Researcher: An aspartate on one of the target's helices sits among glutamines and asparagines, making a very polar place to bind. The target is the ribosomal subunit interface protein from Mycoplasmatota: MNFTIRWKDCKKSDAIANHLQNKMDNFQDFHFVEDDGKVEIVYYAKQNKYTCRMNVHVKTKGIIRAEANAYDVITSINDCANKITDQLRRVKTQFKDR

The starting nanobody is: QVQLQESGGGLEQAGDSLRLSCAASGLTYNVPVAGWFRQAPGKEREFVAYISFSGKRTYYTNSVKGRFTISRDNAKNTVYLQMNSLKPEDTAVYYCARTKRSKYVEREELYIYWGQGTQVTVSS

Modelled complex:
Amino acid sequence: MNFTIRWKDCKKSDAIANHLQNKMDNFQDFHFVEDDGKVEIVYYAKQNKYTCRMNVHVKTKGIIRAEANAYDVITSINDCANKITDQLRRVKTQFKDR
Amino acid sequence: QVQLQESGGGLEQAGDSLRLSCAASGLTYNVPVAGWFRQAPGKEREFVAYISFSGKRTYYTNSVKGRFTISRDNAKNTVYLQMNSLKPEDTAVYYCARTKRSKYVEREELYIYWGQGTQVTVSS
Repeated sequence: MNFTIRWKDCKKSDAIANHLQNKMDNFQDFHFVEDDGKVEIVYYAKQNKYTCRMNVHVKTKGIIRAEANAYDVITSINDCANKITDQLRRVKTQFKDR
Repeated sequence: QVQLQESGGGLEQAGDSLRLSCAASGLTYNVPVAGWFRQAPGKEREFVAYISFSGKRTYYTNSVKGRFTISRDNAKNTVYLQMNSLKPEDTAVYYCARTKRSKYVEREELYIYWGQGTQVTVSS
């Protein structure tokens, strides 16, 4: 999937970007997922937490969004991606019912 | 910004095997999909294969399906084309390329970075 990453209050990391690329590629297992996405990675020093936000474009539904917080950046990404996948499964069911 | 270099081309007999490599320098996460194209003498450049960043999704043109295998090693920033059961019709200059698109990527105009090409010649 083609996507942009916004890094806020944390360092850019090629390892994290590669991990995101793998997660975003998996959304393309759903044929109705379009070839555009956005990811934001934010560190909140006061809470000592990372937030991952994902936007994924879906034919006929518009934008699916998810957010996850964790003390560890990889966990925030994995949890966010799981939330997107759950929404995509629901969209898949709606297409089959039509 | 991204530079691609093919290697492994040469002269082979029909039925032989050859492996092409495409090494990338620079940051490639922005251009995650890799493709191989080829141009025979006097013909338009044609799509051969592409591979997603994870390697999970691959596509081949019909004339090479079952004979050619595209693969990648992201730790080495390198993409491979294993060419088995070579035919004289496989004679061409082979190009590797990178794109930011992840769907319908057999179209060469979607590819942003290109290698210089490597000659493959298959004699009967």

How do they meet?

Modeller: Numbering each chain sequentially, that aspartate is Asp25, and it hydrogen-bonds to the backbone of the binder's Ser54. The binder's CDR2 covers this helical stretch, CDR1 lies toward Asp14, and CDR3 reaches the target's N-terminus and the loop around Asp35. All structures and effects here are model predictions, untested by experiment.

Researcher: What happens with leucine 27 to arginine and serine 54 to asparagine?

Modeller: The pair is predicted to be helpful and becomes the best design so far. In CDR1, Leu27 rests against the target's Asp14, which Arg27 only grazes. Asn54 keeps the backbone bond to Asp25, packs against it, and adds a hydrogen bond to Asn26. The longer amide plausibly suits this polar helix, though the swaps' contributions cannot be separated.

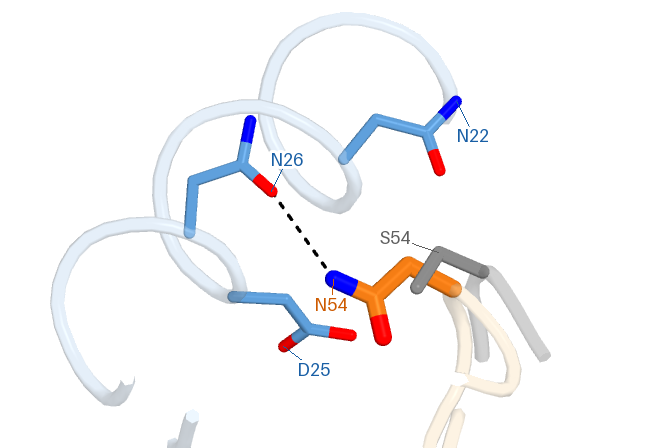
Serine 54 to asparagine beside Asn22, Asp25 and Asn26, with the old side chain gray, the new one orange and target residues blue. Throughout, dashed lines are the polar contacts of just the one model drawn; a bond that most other predictions lack is treated as absent in the text.

Researcher: And arginine 27 to leucine, asparagine 54 to serine and isoleucine 112 to aspartate?

Modeller: That variant is predicted to be harmful, and the nanobody can no longer be placed reliably. It undoes both earlier swaps, giving up the amide that reaches the target's Asn26. It also adds a charge in CDR3, where Ile112 has no consistent target contact.

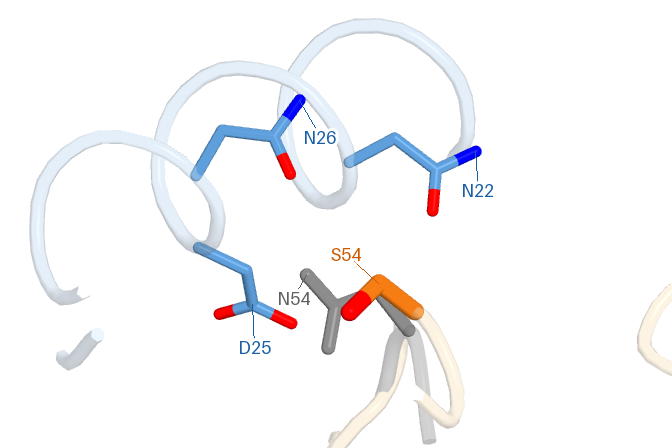
Asparagine 54 to serine near the target's Asn22, Asp25 and Asn26.

Researcher: What about serine 102 to threonine?

Modeller: Alone, it is predicted to be harmful. Ser102 in CDR3 hydrogen-bonds to the target's Gln28 and Asp35, and with threonine the binding arrangement becomes uncertain. The hydroxyl is retained, so the extra methyl may crowd the site or turn the hydroxyl away.

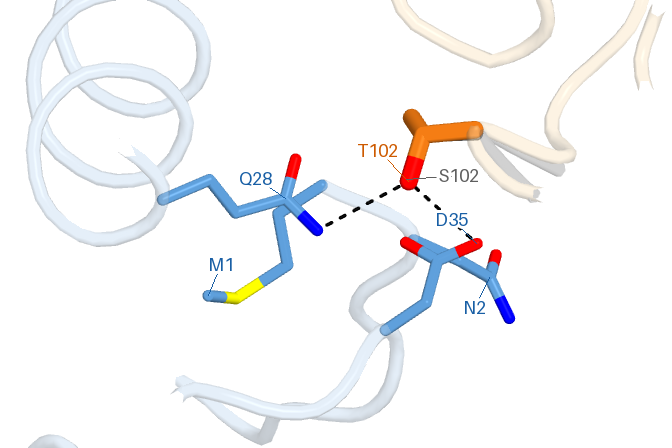
Serine 102 to threonine among the target's Met1, Asn2, Gln28 and Asp35.

Researcher: How do tyrosine 29 to lysine and lysine 100 to methionine fare?

Modeller: They are predicted to be very harmful, leaving no dependable complex. Tyr29 lies against the target's Asp14 and Ala17, and Lys100 against Asn2. Losing either a broad ring in CDR1 or a polar tip in CDR3 could be responsible.

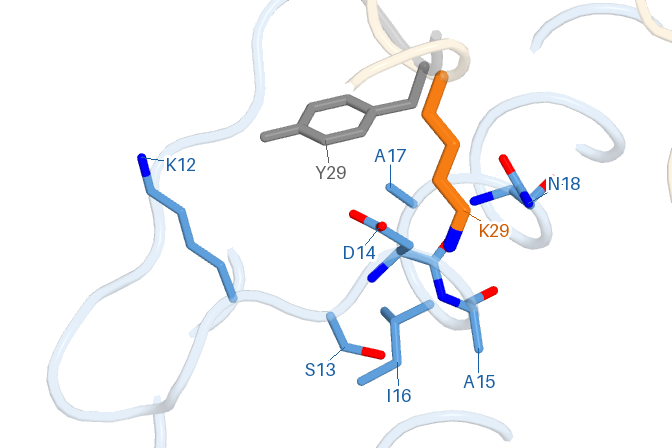
Tyrosine 29 to lysine, overlaid on the earlier pose, near the target's Asp14 and Ala17.

Researcher: Suppose we take asparagine 54 to aspartate and lysine 56 to leucine.

Modeller: The predicted effect is strongly harmful, with no clear docking position. Lys56 in CDR2 forms a salt bridge with the target's Asp29 and a hydrogen bond with Asn26, and leucine's side chain can make neither. Asp54 would put a negative charge beside Asp25. Both probably suit this acidic patch poorly.

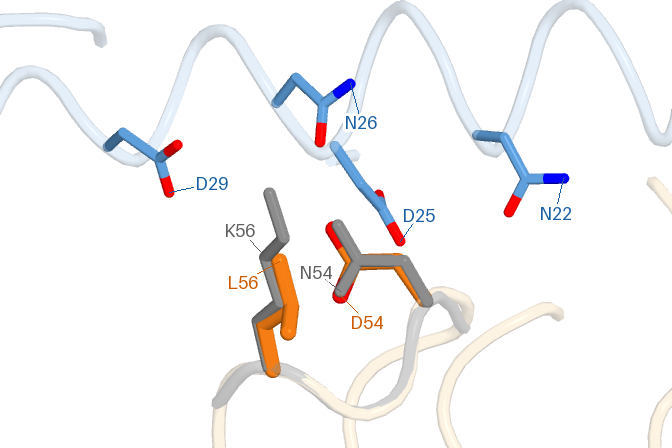
Asparagine 54 to aspartate and lysine 56 to leucine, overlaid on the earlier pose, by the target's Asp25, Asn26 and Asp29.

Researcher: What of serine 52 to glycine, arginine 57 to histidine and arginine 101 to leucine?

Modeller: Together they are predicted to be very harmful. Ser52 only brushes the target's Asp25, Arg57 leans on Gln28, and Arg101 pairs with Asp36. The variant has no trustworthy placement. Removing positive charges near an acidic surface may contribute, as may loosening CDR2 with glycine.

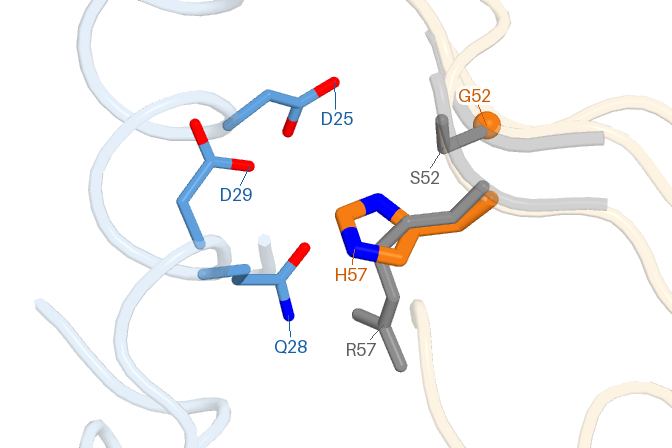
Arginine 57 to histidine and serine 52 to glycine near the target's Asp25, Gln28 and Asp29.

Researcher: And asparagine 54 to histidine?

Modeller: This swap is predicted to be helpful and joins Arg27 in the best design so far. His54 keeps the backbone bond to the target's Asp25 and packs across Asn22, Asp25 and Asn26. Although it and Lys56 make no hydrogen bond to Asn26, Arg57 gains a salt bridge to Asp29 and a bond to Asp25's backbone, while Arg101 bonds to Asp35's backbone. The benefit may partly reflect how these neighbours settle.

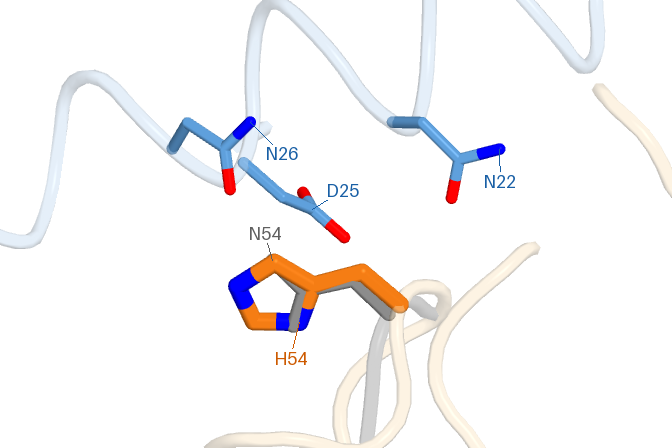
Asparagine 54 to histidine against the target's Asn22, Asp25 and Asn26.

Researcher: What does arginine 57 to tyrosine do?

Modeller: It is predicted to be harmless but no improvement, so Arg57 stays. Tyrosine gives up the salt bridge to the target's Asp29 and the bond to Asp25's backbone. Instead it packs against Gln28 and Asp29 and hydrogen-bonds to Asp29's side chain and backbone. Arg101 loses its bond to Asp35. The exchange appears roughly even.

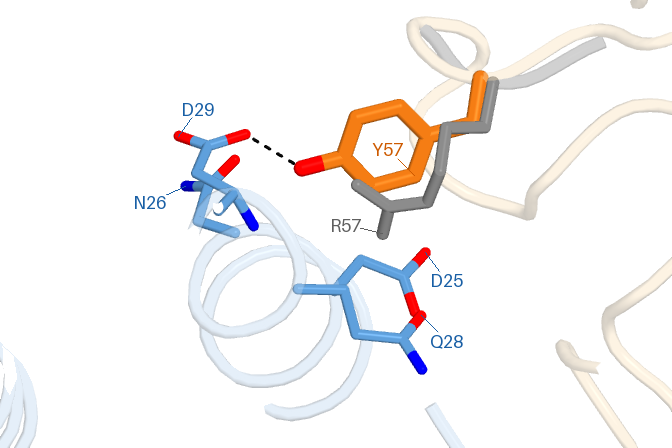
Arginine 57 to tyrosine beside the target's Asp25, Asn26, Gln28 and Asp29.

Researcher: How about lysine 100 to histidine with lysine 103 to arginine?

Modeller: A strongly harmful result is predicted, and the docking becomes unreliable. Lys100 contacts the target's Asn2, while Lys103 lies against Asp35, close to the like-charged Lys59. Arginine's bulkier head might fit badly there, but these contacts do not settle which swap matters.

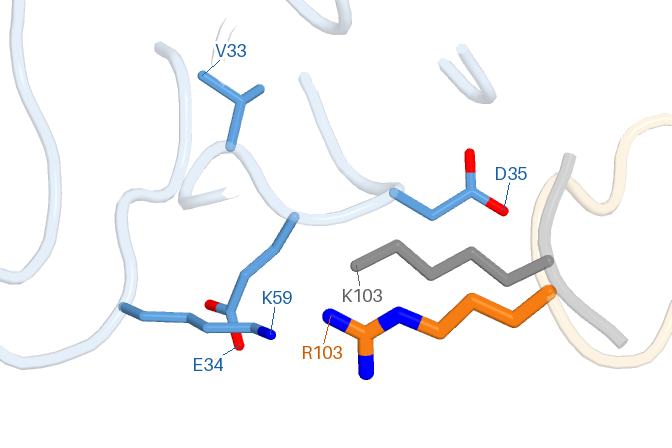
Lysine 103 to arginine, overlaid on the earlier pose, near the target's Val33, Glu34, Asp35 and Lys59.

Researcher: And phenylalanine 53 to tryptophan?

Modeller: The larger ring is predicted to be harmful. Phe53 in CDR2 spans the target's Asn18, Gln21 and Asn22, and its backbone bonds to Asp25. Tryptophan adds a hydrogen bond to Asn22 but loses the Asn18 and Asp25 contacts. Elsewhere, Tyr29 gains a bond to Asp14, while His54 leaves Asn22 and Arg101 loses its bond to Asp35. The extra bulk seems to unseat the loop.

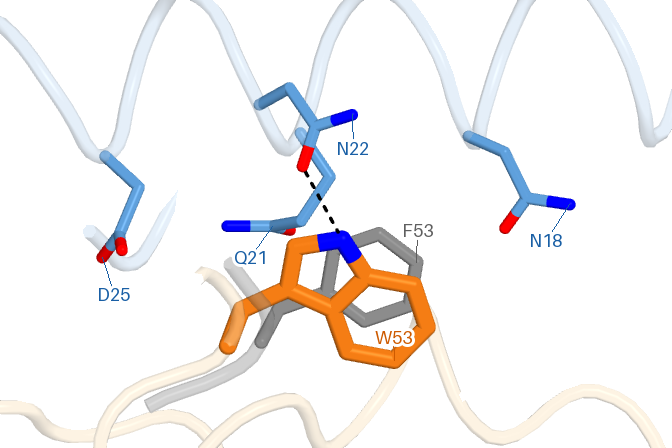
Phenylalanine 53 to tryptophan by the target's Asn18, Gln21, Asn22 and Asp25.

Researcher: What about histidine 54 to asparagine, arginine 57 to tyrosine and lysine 100 to histidine?

Modeller: This combination is predicted to be very helpful, and all of it passes into the best design so far. Asn54 adds hydrogen bonds to the target's Asn26 and the backbone of Asn22. Tyr57 spreads over Asp25, Asn26, Gln28 and Asp29, bonding to Asp29 and the backbones of Asp25 and Asn26. Lys56 takes up the Asp29 salt bridge that Arg57 leaves, Tyr50 bonds to Gln28, and His100 contacts Asn2 as lysine does.

CDR3 gives up Arg101's links to Asp35 and Asp36 and Ser102's bond to Gln28. A closer CDR2 fit may outweigh that. Since Tyr57 alone makes little difference, the gain appears to need one or both of the other swaps.

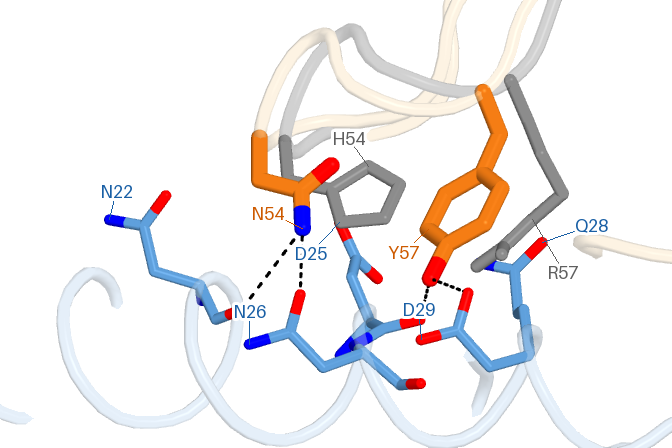
Arginine 57 to tyrosine and histidine 54 to asparagine along the target's Asn22, Asp25, Asn26, Gln28 and Asp29.

Researcher: What follows from tyrosine 57 to lysine, histidine 100 to asparagine and lysine 103 to tyrosine?

Modeller: These are predicted to be very harmful, with no settled binding position. Lysine is unlikely to reproduce Tyr57's broad coverage of the helix. The variant also changes His100 at the target's Asn2 and Lys103, which bonds to Val33's backbone and lies against Asp35, so the cause is unresolved.

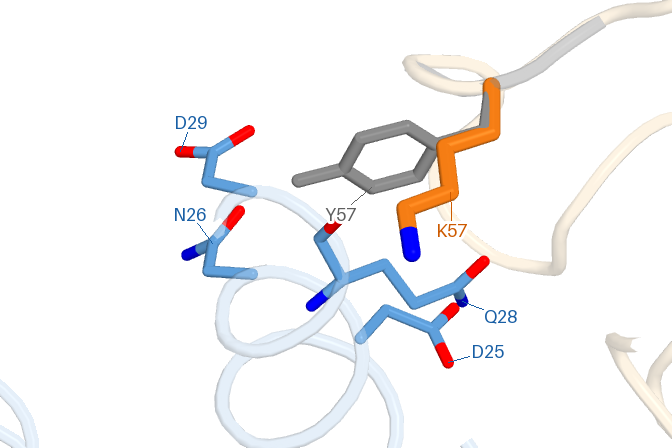
Tyrosine 57 to lysine, overlaid on the earlier pose, near the target's Asp25, Asn26, Gln28 and Asp29.

Researcher: And serine 52 to asparagine with serine 102 to threonine?

Modeller: The prediction for this pair is strongly harmful, and its placement is doubtful. Ser52 just skims the target's Asp25 and Gln28, perhaps leaving little room for an amide. Ser102 holds Asp35 through both backbone and side chain. Threonine's earlier result makes it a suspect, without clearing Asn52.

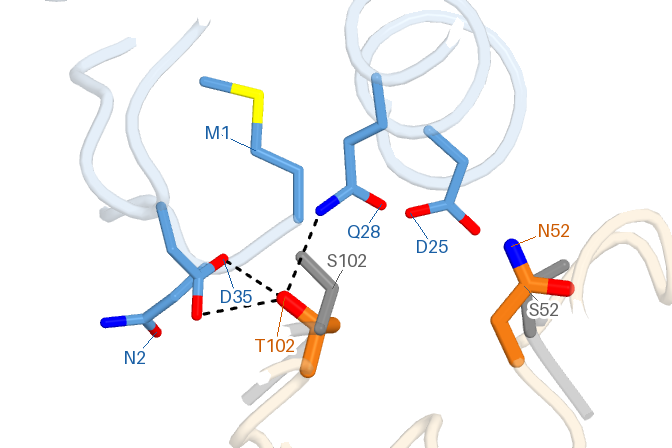
Serine 102 to threonine and serine 52 to asparagine near the target's Asp25, Gln28 and Asp35.

Researcher: How do arginine 27 to histidine, lysine 56 to alanine and histidine 100 to serine compare?

Modeller: They are predicted to be very harmful, giving no credible complex. Arg27 now forms a salt bridge with the target's Asp14, as Lys56 does with Asp29. Mostly neutral histidine and short alanine would forfeit those pairings, and serine offers Asn2 less surface. Any of these could contribute.

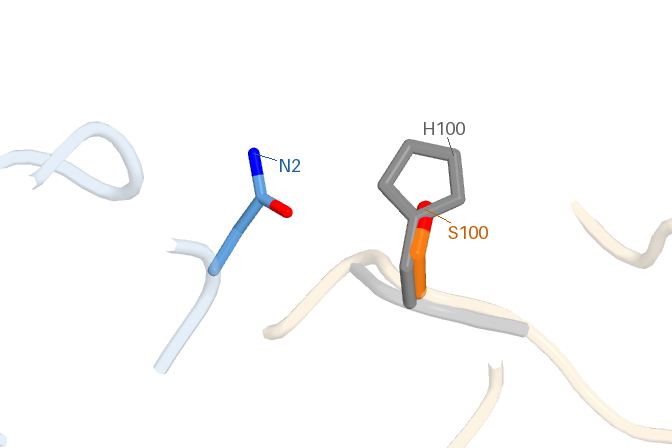
Histidine 100 to serine, overlaid on the earlier pose, beside the target's Asn2.

Researcher: What does asparagine 54 to histidine do in this background?

Modeller: Here it is predicted to be very harmful, despite helping earlier. Asn54 bonds to the target's Asn22, Asp25 and Asn26, whereas the histidine variant cannot be positioned with confidence. With Tyr57 and His100 present, the interface may depend on the amide's precise fit. A swap's value can reverse when other positions change.

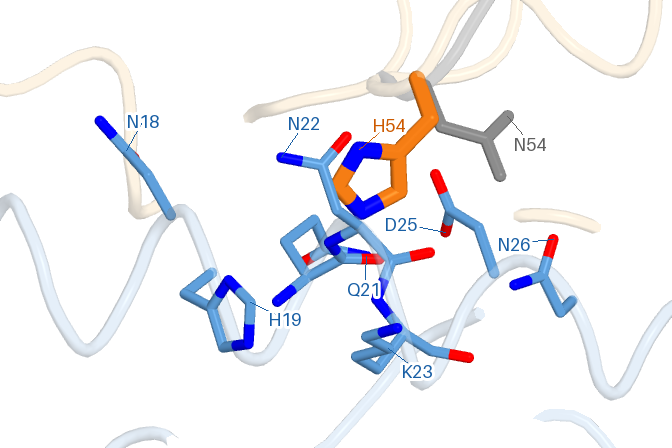
Asparagine 54 to histidine, overlaid on the earlier pose, near the target's Asn22, Asp25 and Asn26.

Researcher: And arginine 27 to tyrosine, tyrosine 29 to histidine and serine 102 to asparagine?

Modeller: Combined, they are predicted to be very harmful, and no reliable arrangement emerges. The CDR1 swaps remove the charge that pairs with the target's Asp14 and shrink the ring resting on it. Asn102 puts a larger group where serine bonds to Asp35. Either loop could account for the loss.

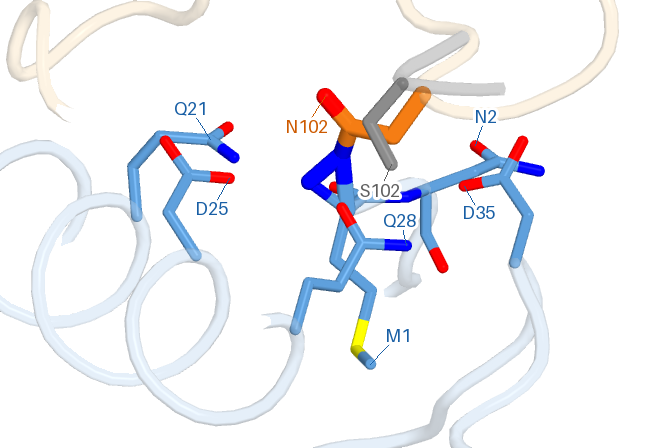
Serine 102 to asparagine near the target's Met1, Asn2, Gln28 and Asp35.

Researcher: Which design is best overall?

Modeller: The one carrying Arg27, Asn54, Tyr57 and His100. It is predicted to be far better than the start, with a confidently modelled interface: QVQLQESGGGLEQAGDSLRLSCAASGRTYNVPVAGWFRQAPGKEREFVAYISFNGKYTYYTNSVKGRFTISRDNAKNTVYLQMNSLKPEDTAVYYCARTHRSKYVEREELYIYWGQGTQVTVSS

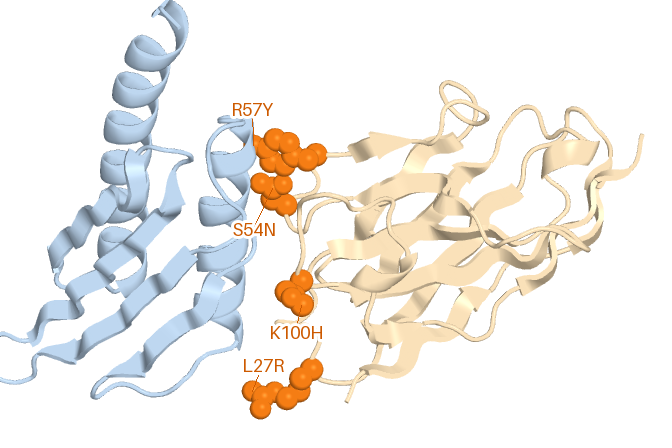
The final complex, with the target pale blue, the binder pale orange and side chains that differ from the start as orange spheres.

Researcher: What does this target want from a binder?

Modeller: The predictions favor a CDR2 fitted closely to the polar helix: Phe53 across Asn18, Gln21 and Asn22, the Asn54 amide beside Asp25 and Asn26, positive Lys56 at Asp29, and Tyr57 providing both a ring and hydrogen bonds, with Tyr50 reaching Gln28. On the flanks, they favor Arg27 and Tyr29 at Asp14, His100 at Asn2, and small Ser102 with Lys103 at Asp35, although support for most of these flanking choices comes from combined swaps.

They argue against tryptophan at binder position 53, threonine at 102, and histidine at 54 once Tyr57 and His100 are present. More tentatively, they discourage adding negative charge near Asp25 or removing the positive charges that face Asp14 and Asp29.